The target was shikimate kinase from Cyanophyceae.

Target sequence: MEDLLKGLNIYLIGMMGTGKSTLAKIIAEIMNYRVLDSDDIIEQLAGTSISNIFAEMGEEEFRKLETQVLGKIAVQTRTVVATGGGIILSNDNWYYLQQGLTIWLDVPTPLLMDRLRSDTRRPLLQNVDLETKLNELLEQRRSLYNEADLHIQINTARPPRAVAEDIIATIPSVLRKPPQIIGENN

Starting binder sequence: MTIEERKEELIELLEELVKIKDRNSKEFKSTLRKIFKSHAEIVKEFAPEEERTWYRINFKQLIRALFKNGKNTKEKLKILIEFVESIEN

All structures and changes in binding described here were computed predictions, not measurements.

The first variant combined F36E in the binder's second helix with Y55T and N58D in its third. Its predicted affinity stood far below that of the baseline, the best design so far and at this point the starting one. F36 had rested against target Q98 and Q99, while Y55 and N58 only grazed target K177 and L175. The variant could not be placed reliably on the target. Trading an interface ring for a charge may have been costly, but the substitutions could not be judged separately.

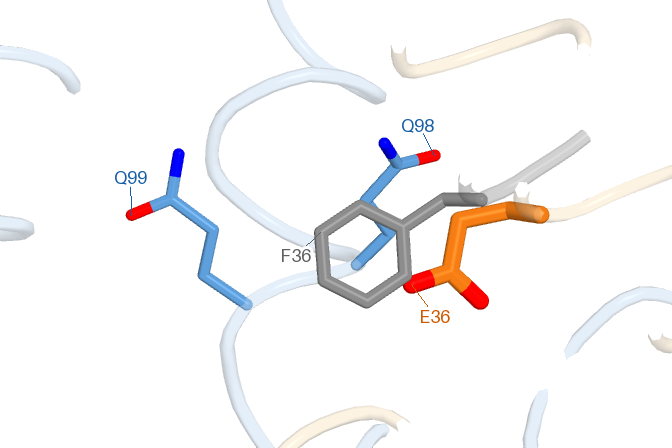
F36E is shown beside target Q98 and Q99, with the old side chain in gray, the new one in orange and the target's residues in blue. Throughout, dashed lines are the polar contacts of just the one model drawn; the text follows the consensus of the predictions, so the two can differ.

Per the model, binding moved downward after F36Y, E50F and R56D. Binder R56 had formed a salt bridge with target D149 and a hydrogen bond to the backbone of target E147. Aspartate lost both and brought a second negative charge close to D149, a plausible source of repulsion. On the binder, Y36 kept the contacts of the phenylalanine, whereas F50 lost the glutamate's contact with target P178.

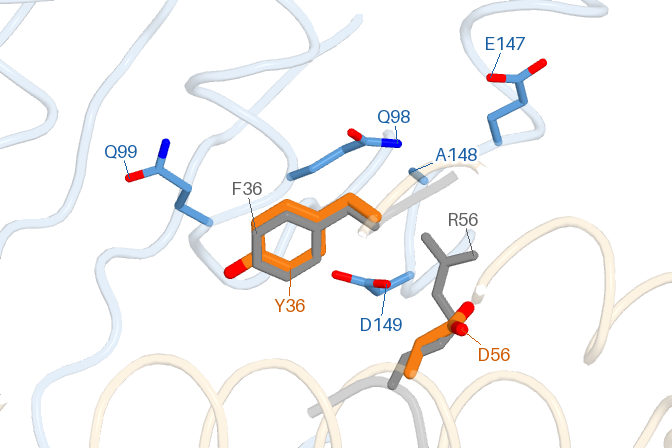
F36Y and R56D are shown with target Q98, Q99, E147 and D149.

With F36W and I57E in place, the binder was predicted to underperform the baseline by a wide margin. Binder I57 had nestled against target L101, V174 and L175, a greasy patch that would poorly compensate a carboxylate for the water it shed. No dependable model of the complex emerged, so this remained an inference, and the bulkier ring at position 36 may also have contributed.

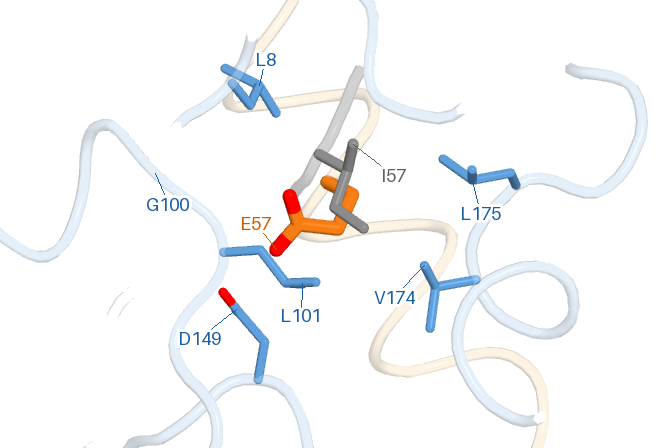
I57E is shown among target L8, L101, V174 and L175.

Computed affinity after K29F and E50V fell below that of the baseline. Binder F29 kept the lysine's contact with target Y95 and added D92, while V50 still touched target P178. Elsewhere, binder F28 reached target Y95, and binder K60 stopped leaning on target Q98. These modest exchanges did not clearly explain the decline.

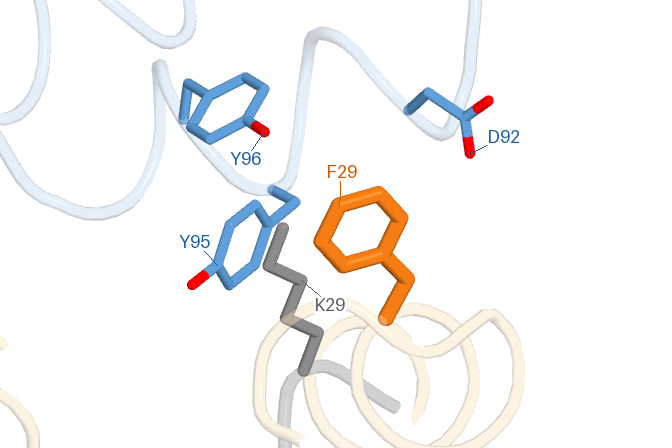
K29F is shown near target D92, Y95 and Y96.

Modelled binding moved neither appreciably up nor down after F36H and E50M, and the baseline was retained. Binder H36 touched target Q98 but not Q99, and M50 found no lasting partner. The binder shifted, losing the contact of its E51 with target P178 and the hydrogen bond from its R64 to the backbone of target K6. These contacts therefore seemed dispensable in this arrangement.

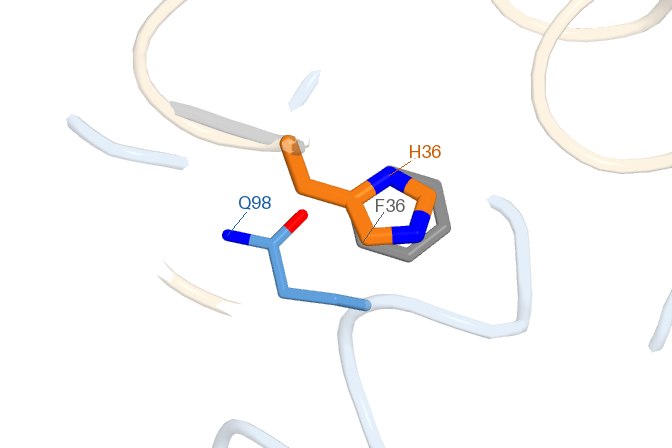
F36H is shown beside target Q98, with the old binder laid onto the new pose.

Carrying L32W, R33Q and Y55Q, the binder roughly matched the baseline in the prediction and did not replace it. The larger binder W32 extended the leucine's contact with target Y95 to Q99. Binder Q33 hydrogen-bonded to the backbone of target N91, a residue the arginine had simply touched, and also met Y95, while Q55 lost the tyrosine's marginal contact. Binder R56 gained a backbone hydrogen bond at target A148, and binder K60 lost one at target Q98. Gains and losses may have cancelled.

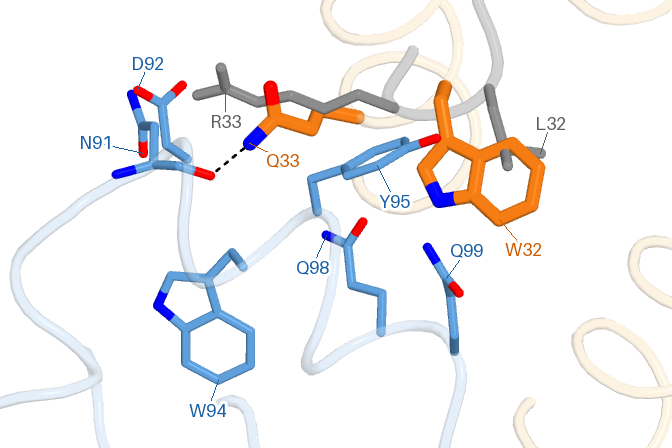
R33Q and L32W are shown with target N91, Y95, Q98 and Q99.

Predicted affinity after K29R and F36L lay far below that of the baseline. Binder R29 stayed against target Y95 and added a salt bridge to D92, while L36 kept target Q98 but lost Q99. Leucine may have suited these amides less well than a flat ring, but H36 had also lost Q99 without an evident penalty, so the contacts left the size of the drop unexplained.

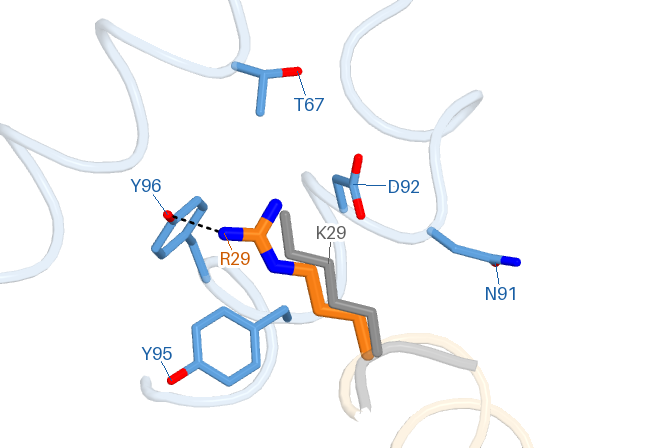
K29R is shown near target D92 and Y95, with the old binder laid onto the new pose.

According to the model, binding moved sharply downward after K29M, Y55R and I57Q. The complex was too uncertain for new contacts to be read. As with I57E, a polar group had replaced the binder isoleucine facing target L101, V174 and L175. The two results suggested a need for a nonpolar side chain there, although neither variant isolated it.

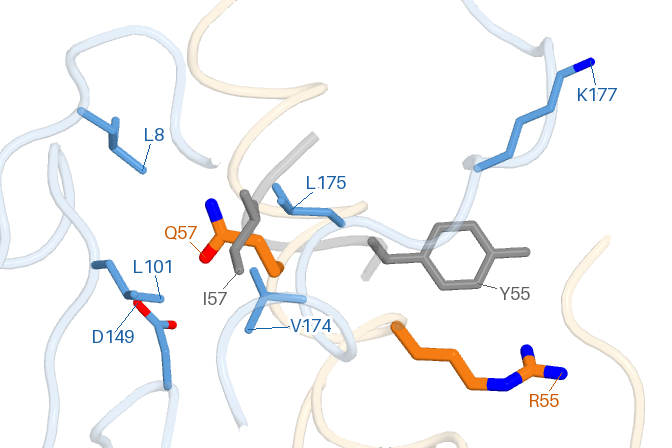
I57Q and Y55R are shown with target L101, V174, L175 and K177.

With K60E alone, the binder was predicted to underperform the baseline. Binder K60, in the third helix, had donated hydrogen bonds to the backbone of target Q98 and G100 and formed a salt bridge with D149. Glutamate could do neither and instead lay against target L8 and Q99. The binder shifted, and its K29 and L32 left target Y95. This pocket of carbonyls and a carboxylate appeared to call for a positive charge.

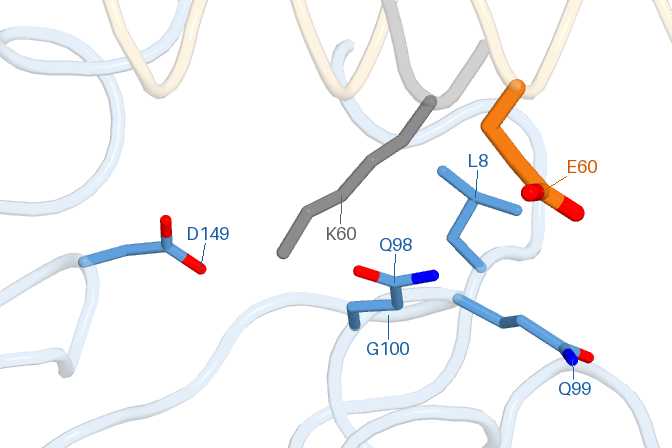
K60E is shown among target L8, Q98, Q99, G100 and D149.

Computed affinity after E51Q rose above that of the baseline, and this variant became the new baseline. The binder residue, early in the third helix, touched target P178 both before and after. A neutral amide may have been easier than a carboxylate to shield from water against a proline ring, although the contacts themselves revealed no cause.

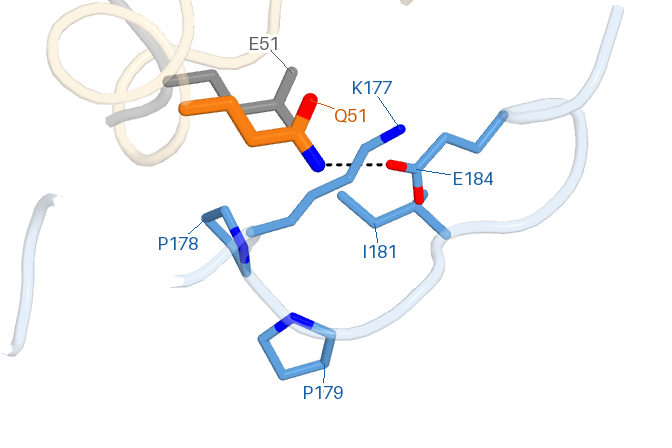
E51Q is shown beside target K177, P178 and P179.

Per the model, binding moved downward when F36Y alone was added. In the new baseline, binder F36 touched only target Q98, and the tyrosine did the same. Its hydroxyl gained no hydrogen bond to the target, and the contacts offered no further explanation.

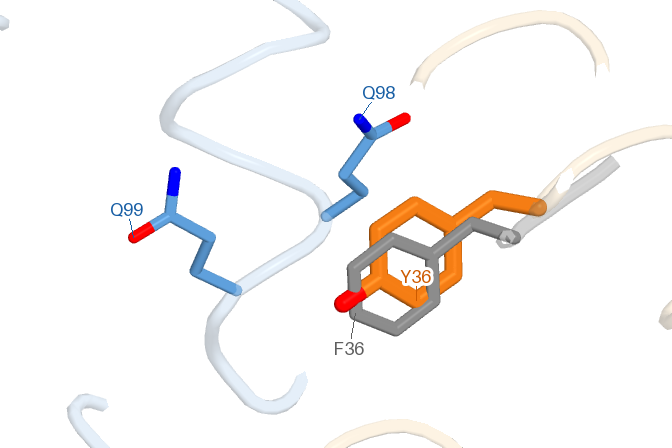
F36Y is shown beside target Q98 and Q99.

With F36Y and Q61D together, the binder was predicted to outperform the baseline, and both substitutions were carried forward. Binder Q61 had hydrogen-bonded to the backbone of target L5 and touched K6 and L8, whereas the aspartate formed a salt bridge with K6. The binder settled differently: its Y36 reached both target Q98 and Q99, its R33 paired with target E147, and its W54 lost a backbone hydrogen bond at target L175. Since F36Y alone had been unfavorable, the gain pointed to Q61D, at least alongside Y36, probably through the new charge pairing and repositioning.

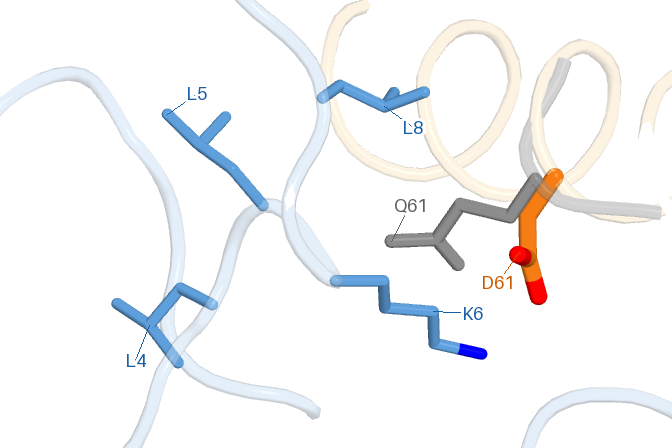
Q61D is shown with target L4, L5, K6 and L8.

Predicted affinity after T53L, W54Y and N89Q stood above that of the baseline, and all three were kept. Binder T53 had touched target P172, but leucine filled the nonpolar patch of target L101, I171, V174 and L175. Binder Y54 lay along target L175 to P178 and reached I181, where tryptophan had met V174, R176 and P178. As the binder shifted, main-chain hydrogen bonds joined its L53 to target V174 and its E50 to target L175 and R176. Binder position 89, in the terminal loop, had no persistent partner before or after. Better hydrophobic burial and backbone pairing were plausible causes, though no single substitution could be credited.

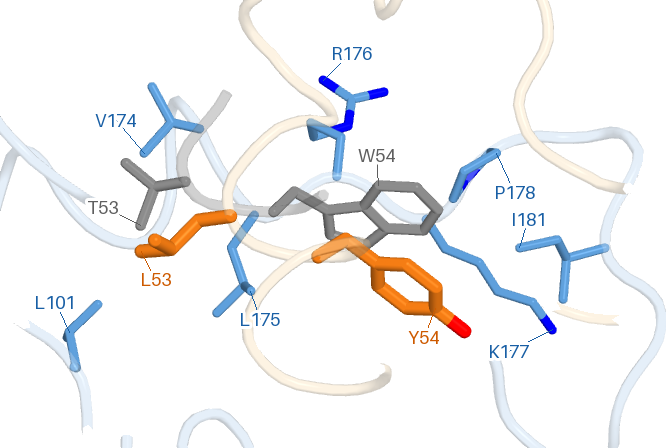
W54Y and T53L are shown with target L101, V174, L175, R176, P178 and I181.

Modelled binding moved downward after E50R and F83H. Binder R50 lost the main-chain hydrogen bonds to target L175 and R176, perhaps because it brought a positive charge near R176. In the binder's fourth helix, H83 lost the phenylalanine's nonpolar contact with target I181. The backbone bond between binder L53 and target V174 also disappeared, and either substitution could have been responsible.

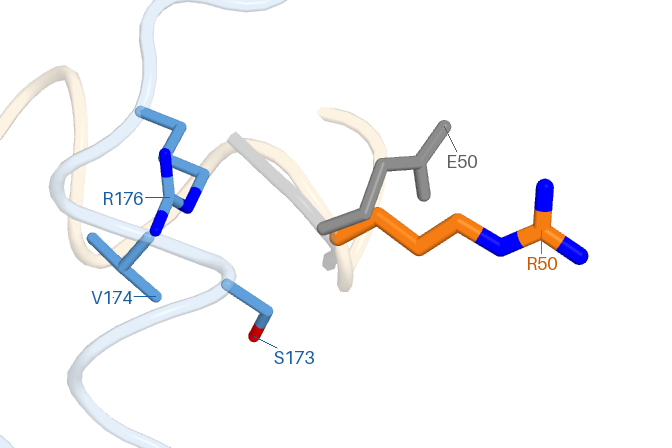
E50R is shown near target S173, V174 and R176.

With L53K in place, the binder was predicted to fall far short of the baseline. The lysine gave up the patch around target L101, I171, V174 and L175 and touched only L150. The binder moved, and the main-chain bonds of its residues 50 and 53 were lost. Binder I57 reached target L101 and V174, evidently without compensating. This single substitution suggested that the patch tolerated a charge poorly.

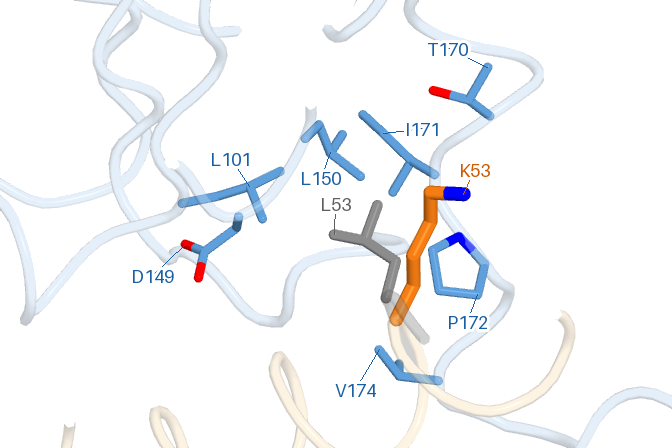
L53K is shown among target L101, L150, I171 and V174.

The best design overall carried F36Y, E51Q, T53L, W54Y, Q61D and N89Q. It was predicted to bind far better than the starting design, with a confidently modelled interface.

Final binder sequence: MTIEERKEELIELLEELVKIKDRNSKEFKSTLRKIYKSHAEIVKEFAPEEQRLYYRINFKDLIRALFKNGKNTKEKLKILIEFVESIEQ

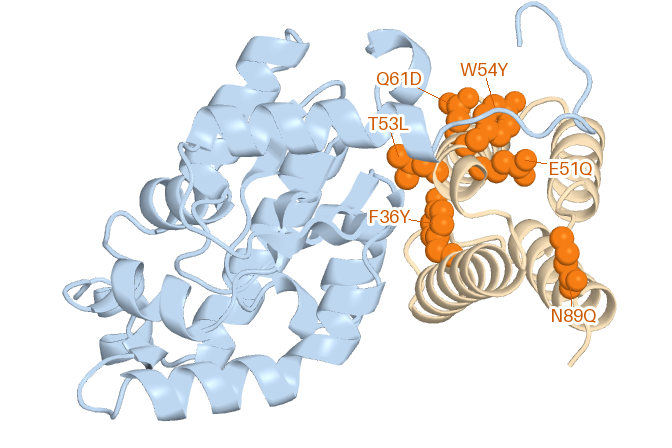
The final complex is shown with the target in pale blue, the binder in pale orange and the side chains that differ from the start as orange spheres.

The predictions favored a binder whose third helix combined a nonpolar anchor with well-placed charges. Binder position 53 called for a hydrophobic side chain such as leucine against target L101, I171, V174 and L175, accompanied by Y54 along the target's 175–181 loop, main-chain pairing at E50 and a neutral Q51. Positive charges were favored at binder position 60 and, less directly, at 56, both facing target D149, and aspartate at 61 beside target K6. Binder I57, which finally lay against target L5, K6 and L8, appeared best left nonpolar. On the binder's second helix, K29 and L32 covered target Y95, R33 and K37 paired with target E147, and a ring at 36 met target Q98 and Q99, with tyrosine succeeding only in the company of D61.

The predictions most clearly disfavored lysine at binder position 53 and glutamate at 60. Combined substitutions also cautioned against aspartate at 56, polar residues at 57, and arginine at 50 paired with histidine at 83.